# Nanobody mutations against a Myxococcia DUF559 domain-containing protein

Target, the DUF559 domain-containing protein: MKRKRVKPILRQRAAELRKNETSTEIVLWKYLRKKRMCGLTFRRQHPIGDFIVDFYCPKIGLVIELDGLVHKTQQERDVERSRLLQAIGCTIIRFENHLVFEQLDLVLGNIRTVCLALSSKG

Starting nanobody binder, numbered sequentially along the chain: DVQLQESGGGLVQAGGSLRLSCAASGSIFSFDVMGWWRQAPGKEREFVARIGSNGRTRLADSVKGRFTISIDSAENTLALQMNRLKPEDTAVYYCFAINNGLYWGQGTQVTVSS

Predicted complex (target, then binder):
């Protein structure tokens, strides 16, 4: 069976994304911890129902998830996961891991915007 | 990908009214939260109003009693009724929606002259 040239490049890219998953959580946590985001308390790897979510703010019911490689099957599971979390009363936002490194200010701005929109004192 | 498009902006005298609309490319009921932000020249964006999927609304203190946010299910649009407008309401108004992400419209200009 012949190996395609493009397949090794895709394998390398996938490995790079997996290597950086913990790093993206560490980077984002620096800005969420100790009430640094809008004065709100966030928790990491928090259990909600049958799920463990990446970041959770109890006061406003906000779940933040960092997603690695995106595939059709992952998108279908993400939709079902979101619906179950929404049924519990959570609002979910998701960011691809590469955005945390490539566009951190955009990610933080979006999180701040959502936090303010969900807060009682807007 | 969700697309939001605002309409209804314009020039109005102080004390007047405007109604903004935001059309969504998908069902408006698929969002957890929809609402409006605004940005005046040289200022940071500021929250105006939001409505949740349960129909509960929240407005910024600066617009309470003057603005009303609602969903028109027949038109599949979000609306912002703005009454007793003041010059300080002058801004670009952005529709936003939250569902598995944050989505923005392109904005519509509202200018309130004294």
């Amino acid at each position: 069976m012949k190996r395609k040239r493009v397949k090794p490049i895709l394998r390398q890219r996938a490995a790079e994304l997996r290597k950086n998953e913990t790093s993206t959580e560490i980077v984002l946590w620096k800005y969420l911890r100790k009430k640094r985001m809008c004065g709100l308390t966030f928790r990491r790897q928090h259990p909600i129902g049958d799920f463990i979510v990446d970041f959770y703010c109890p006061k406003i019911g906000l779940v933040i998830e960092l997603d690695g490689l995106v595939h059709k099957t992952q998108q279908e599971r993400d939709v079902e996961r979101s619906r179950l979390l929404q049924a519990i009363g959570c609002t979910i936002i998701r960011f691809e891991n590469h955005l945390v490194f490539e566009q951190l200010d955009l990610v933080l701005g979006n999180i701040r915007t959502v936090c303010l929109a969900l807060s009682s004192k807007g | 990908d969700v697309q939001l498009q605002e309409s209804g902006g314009g020039l109005v005298q102080a004390g007047g009214s405007l109604r903004l609309s935001c059309a969504a490319s998908g069902s408006i009921f698929s969002f957890d939260v929809m609402g409006w932000w605004r940005q005046a020249p040289g200022k940071e964006r500021e929250f105006v109003a939001r409505i949740g999927s349960n129909g509960r609304t929240r407005l910024a203190d600066s617009v309470k009693g003057r603005f009303t946010i609602s969903i028109d299910s027949a038109e599949n649009t979000l609306a912002l009724q703005m009454n007793r407008l003041k010059p300080e309401d002058t801004a670009v108004y952005y529709c936003f929606a939250i569902n598995n992400g944050l989505y923005w419209g392109q904005g519509t200009q509202v200018t309130v002259s004294s």

All structures are models of the target–binder complex, and all binding outcomes are predicted rather than measured.

## Round 1

If D32Q+R50M+I98Y is applied to the binder, predicted binding falls sharply. In the parent (the best design so far, here the starting nanobody), CDR1 Asp32 hydrogen-bonds to target Gln86, CDR2 Arg50 bonds to the target's Ala117 backbone, and CDR3 Ile98 packs against target Val114. Methionine cannot replace arginine's bond and tyrosine may crowd its site, but the variant has no reliable pose to confirm either.

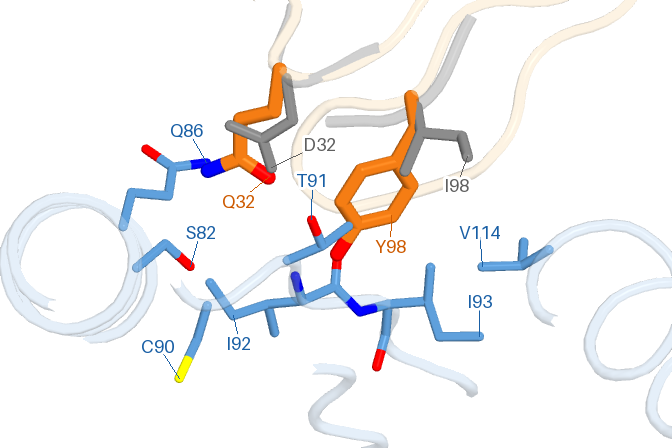
I98Y and D32Q overlaid on the parent's pose near target Gln86 and Val114, with old side chains gray, new ones orange and target residues blue. In every panel, a dashed line is a polar contact in that particular model; the description keeps to bonds found in a majority of the models.

## Round 2

R50I+N100D+L102K seems, in the model, to hurt binding. The parent's CDR3 Asn100 hydrogen-bonds to target Ser82 and pairs backbones with Ile92, while its Leu102 rests on target Asn110, Thr113 and Val114. The new placement is uncertain, though charge may suit that partly nonpolar helix face poorly.

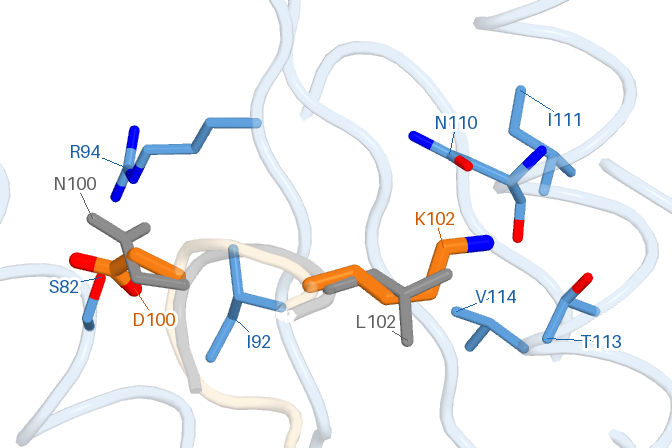
N100D and L102K overlaid on the parent's pose near target Ser82, Ile92 and Thr113.

## Round 3

D32Y+N100S+G101L is predicted to impair binding. Two hydrogen-bonding side chains change, along with a CDR3 glycine that grazes target Ile92 and Ile93. The added bulk may not fit, but the complex is too uncertain to tell.

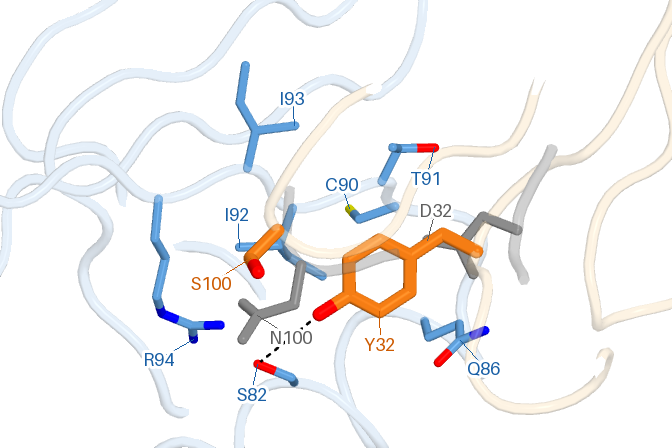
D32Y and N100S near target Ser82, Gln86 and Thr91.

## Round 4

With R50T+R58L+N100R, binding is expected to go down. The parent's CDR2 Arg58 bonds to the target's Ser119 backbone and lies against Ser119 and Ser120. No dependable pose emerges, possibly because both arginines that grip the target's C-terminal backbone are gone.

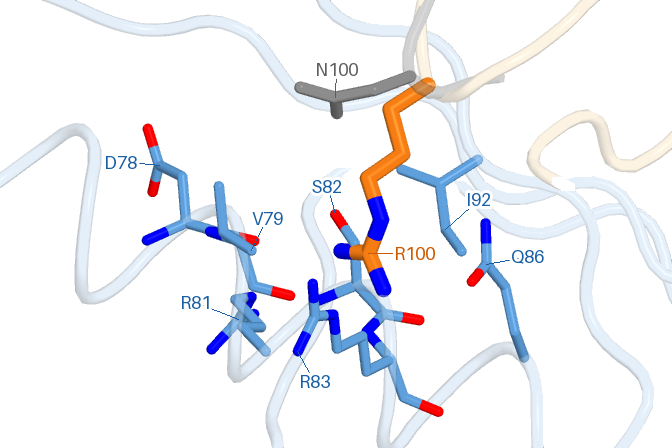
N100R overlaid on the parent's pose near target Asp78, Ser82 and Ile92.

## Round 5

D32E+I98L+N100H appears to hurt predicted binding badly. Glutamate keeps the charge of binder Asp32 and leucine the nonpolar character of Ile98, yet the docking becomes unreliable. Exact length and shape may matter, although histidine could equally be responsible.

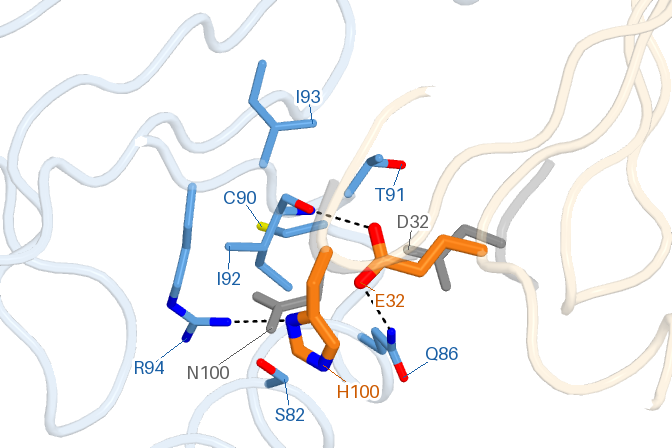
N100H and D32E near target Ser82, Gln86 and Ile92.

## Round 6

N100S alone gives a probable impairment in modeled binding. Serine may be too short to keep asparagine's hydrogen bond to target Ser82, though no trustworthy pose shows this. The same mutation may have contributed in round 3.

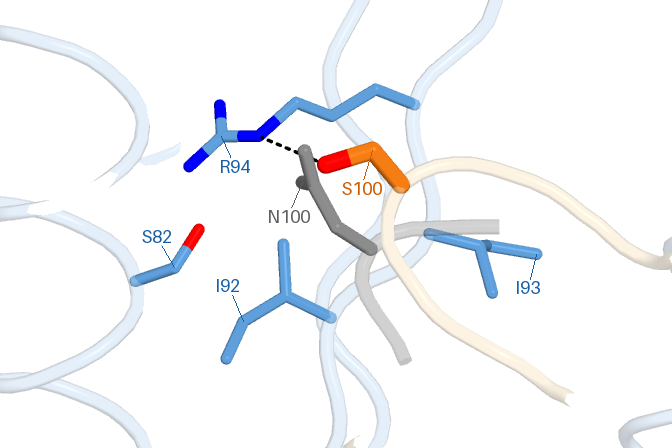
N100S near target Ser82, Ile92 and Arg94.

## Round 7

If the binder takes V33S+R58L+L102I, predicted binding drops. Its CDR1 Val33 only brushes target Leu118, so likelier costs are the lost Arg58 bond and altered branching at position 102. The uncertain pose cannot distinguish them.

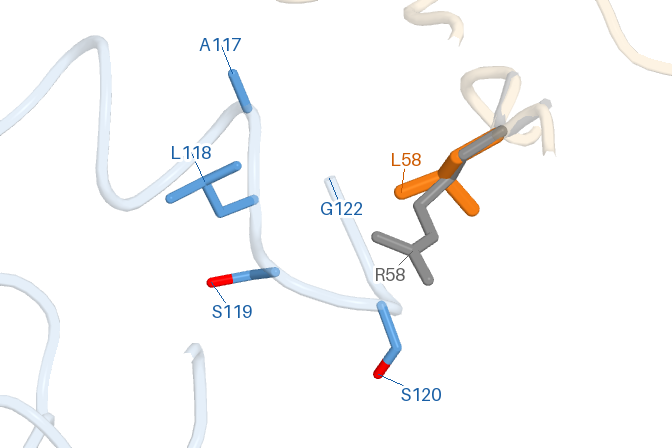
R58L overlaid on the parent's pose near target Ser119 and Ser120.

## Round 8

D32P+R50N+R58L looks harmful to computed binding. The side chains that bond to target Gln86, Ala117 and Ser119 are all replaced, and proline also constrains CDR1. Any of these could explain why the model finds no convincing placement.

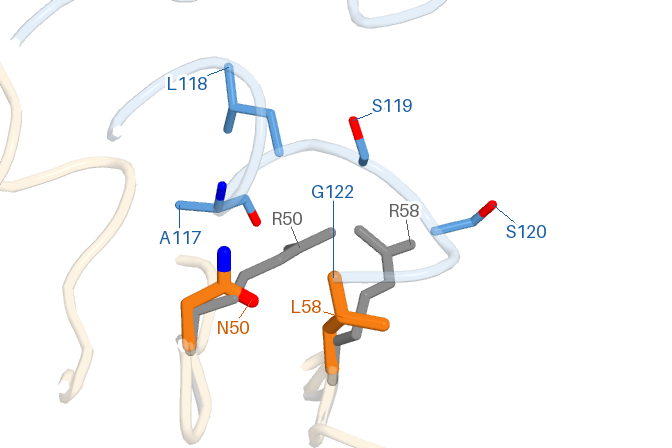
R58L and R50N overlaid on the parent's pose near target Ala117 and Ser119.

## Round 9

For N99D, the prediction is a large impairment, with no reliable pose. The parent's CDR3 Asn99 hydrogen-bonds to target Gln86. Aspartate has nearly the same shape, which suggests that negative charge is unwelcome here, perhaps because binder Asp32 engages the same glutamine.

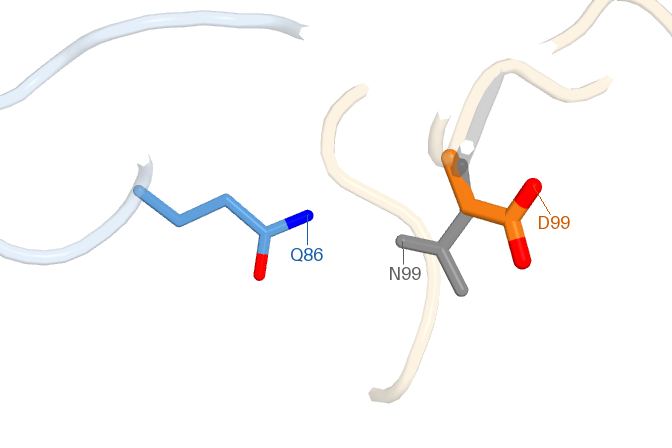
N99D overlaid on the parent's pose near target Gln86.

## Round 10

If D32H+V33R+R50K is applied, binding is expected to fall steeply. Lysine keeps the charge of binder Arg50 but lacks its broad hydrogen-bonding group, Arg33 puts charge near target Leu118, and Asp32 is lost. Without a credible pose, these effects remain conjecture.

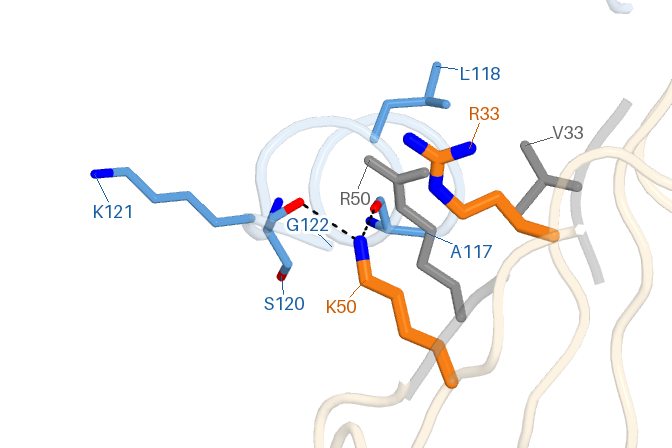
R50K and V33R near target Ala117 and Leu118.

## Round 11

G52L+I98V+N100Y seems to help predicted binding greatly, and the variant becomes the parent. Tyr100 keeps the hydrogen bond to target Ser82, packs against Ser82, Ile92 and Arg94, and extends the backbone pairing from Ile92 to Arg94. The smaller Val98 lightly touches target Thr91 through Ile93 and Val114, while CDR2 Leu52 newly grazes target Leu118.

Elsewhere, binder Arg50 gains packing on target Ala117, and binder Asn99 loses its bond to Gln86. An aromatic ring lying along the target's strand plausibly drives the gain, but none of the three mutations is tested alone.

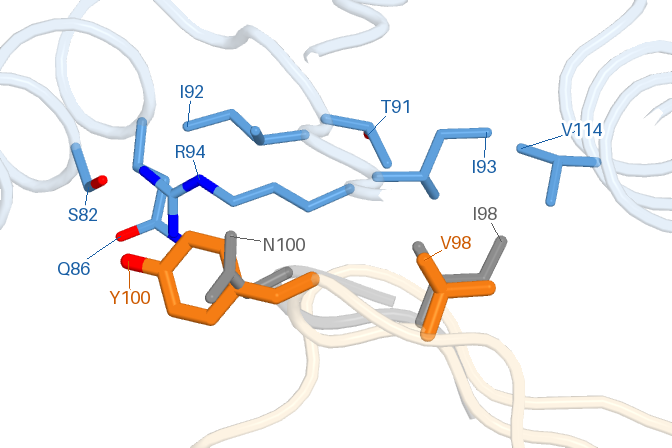
N100Y and I98V near target Ser82, Ile92, Arg94 and Val114.

## Round 12

R58G+F96R+Y100R brings a probable severe impairment in the model, which cannot place the binder reliably. The parent's Arg58 now bonds to the backbone of target Leu116, Ala117 and Ser119, and its CDR3 Phe96 covers Ala117. Both side chains are lost, and Arg100 may also be repelled by target Arg94.

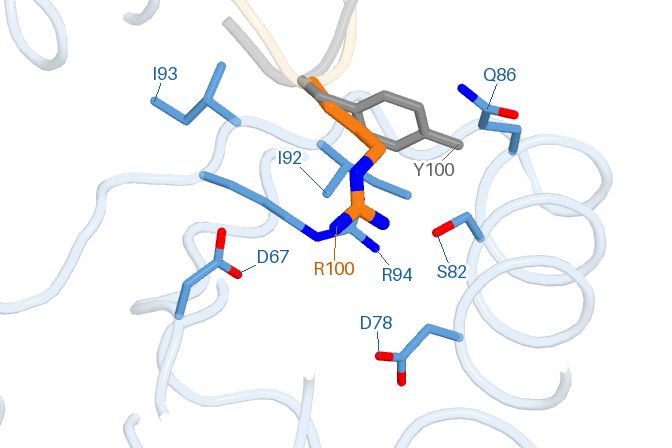
Y100R overlaid on the parent's pose near target Ser82, Ile92 and Arg94.

## Round 13

With R58K+V98T+Y100L, predicted binding goes far down and the pose is doubtful. Leucine lacks tyrosine's ring and hydroxyl, threonine adds polarity near target Ile93 and Val114, and lysine may not reproduce arginine's backbone bonds.

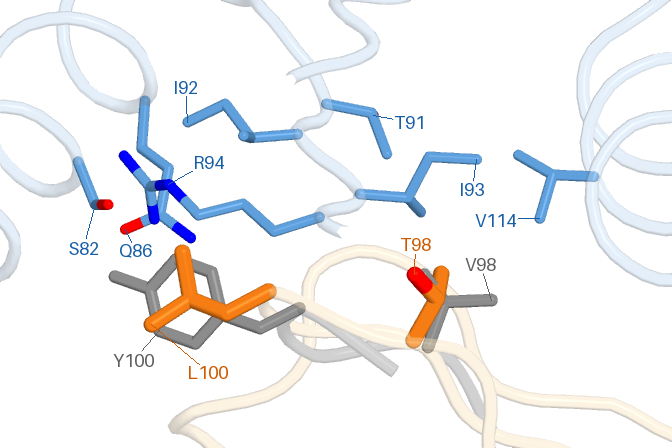
Y100L and V98T near target Ser82, Ile92 and Val114.

## Round 14

L52M+Y100W+L102Y appears very damaging to modeled binding. Larger rings replace the binder side chains that pack on target Arg94 and Thr113. Crowding is a possible cause, though the arrangement is unresolved and tryptophan is not tested alone.

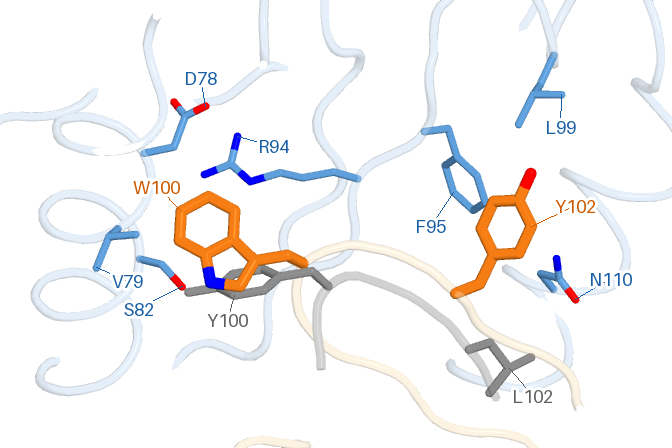
Y100W and L102Y near target Ser82, Arg94 and Asn110.

## Round 15

R58K+N99H+Y100D is predicted to cause a large impairment. Asp100 forms a salt bridge with target Arg94 but loses the Ser82 contacts and the backbone pairing with Arg94. Lys58 shifts toward target Lys121, giving up arginine's backbone bonds for one there, and His99 makes no lasting contact.

Binder Gly101 gains a backbone bond to target Ile92, but binder Asp32 loses its Gln86 bond and framework Phe47 leaves target Ala117. The salt bridge apparently cannot offset these losses.

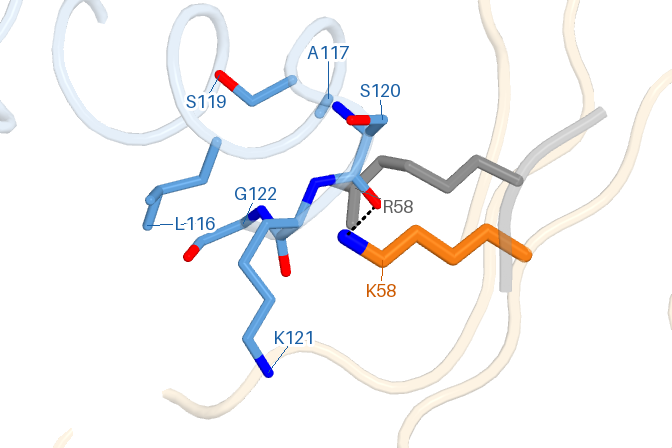
R58K near target Leu116, Ser119 and Lys121.

## Round 16

If D32I+N99Q+L102E is applied, computed binding declines steeply and the docking is uncertain. Isoleucine cannot hydrogen-bond to target Gln86, and glutamate brings charge toward target Val114. These seem likelier causes than the change at Asn99, now only a marginal contact.

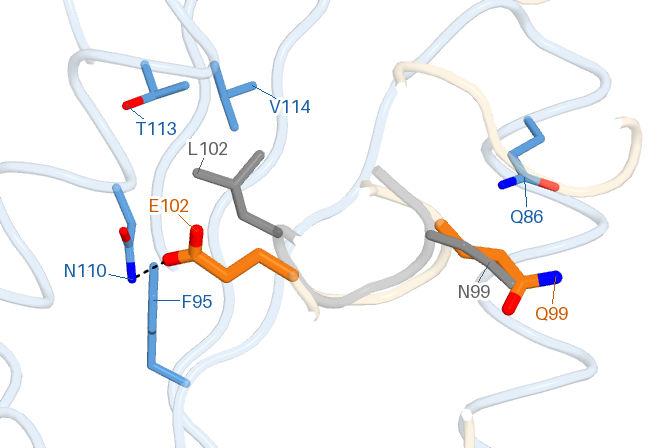
L102E and N99Q near target Gln86, Thr113 and Val114.

## Round 17

I28V+F29L+N99R seems to help binding in the model and is carried forward. CDR1 positions 28 and 29 make no stable target contact before or after, and Arg99 only skims target Ile92. Binder Asp32, however, gains a bond to the Ile92 backbone. The benefit may come indirectly from loop positioning and cannot be assigned to one mutation.

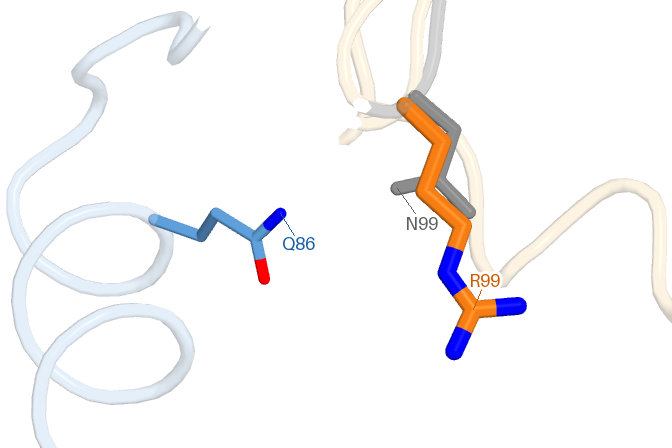
N99R near target Gln86.

## Round 18

G101K yields a probable improvement in predicted binding and is retained. Neither the parent's glycine nor the lysine holds a target contact, and binder Leu102 loses its packing on target Val114. The contacts do not explain the gain.

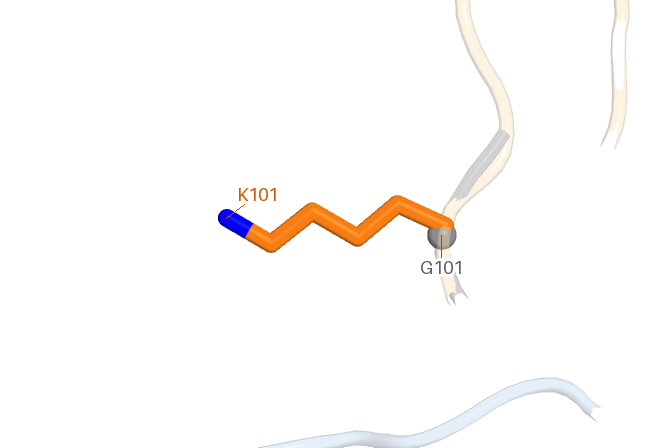
G101K, with no target residue close enough to be drawn.

## Final design and target preferences

The best design carries I28V+F29L+G52L+I98V+N99R+N100Y+G101K. It has a confidently modeled interface and is predicted to bind far better than the starting nanobody.

Final sequence: DVQLQESGGGLVQAGGSLRLSCAASGSVLSFDVMGWWRQAPGKEREFVARILSNGRTRLADSVKGRFTISIDSAENTLALQMNRLKPEDTAVYYCFAVRYKLYWGQGTQVTVSS

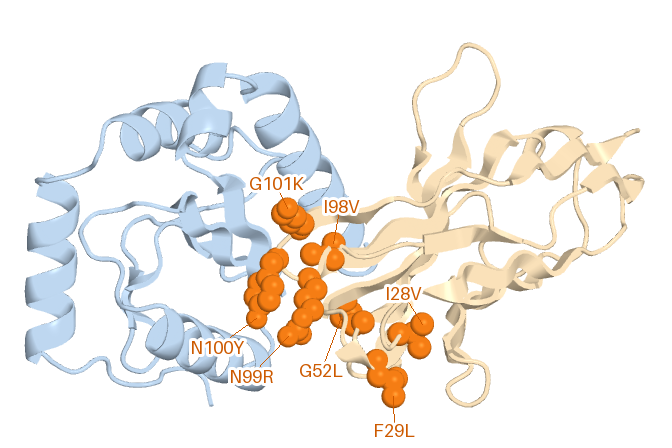
The final complex, with the target pale blue, the binder pale orange and mutated side chains as orange spheres.

Along the target's strand, the predictions favor tyrosine at binder position 100, packing on Ser82, Ile92 and Arg94 and pairing backbones with the latter two. They also favor keeping binder Asp32, which bonds to target Gln86 and the Ile92 backbone.

The target's C-terminal helix suits nonpolar and aromatic side chains. Binder Trp37, Leu102 and Trp104 cover Thr113, Phe47 and Phe96 cover Ala117, and Val33 meets Leu118. Around the helix end, the models favor arginines at binder positions 50 and 58, donating hydrogen bonds to the target backbone.

The clearest changes to avoid are aspartate at binder position 99 and serine at 100, each unfavorable alone, whereas lysine at 101 is favorable alone. Every variant that replaces binder Asp32, Arg50, Arg58, Tyr100 or Leu102 is also predicted to bind worse, even with a similar side chain, although each of these carries other mutations too.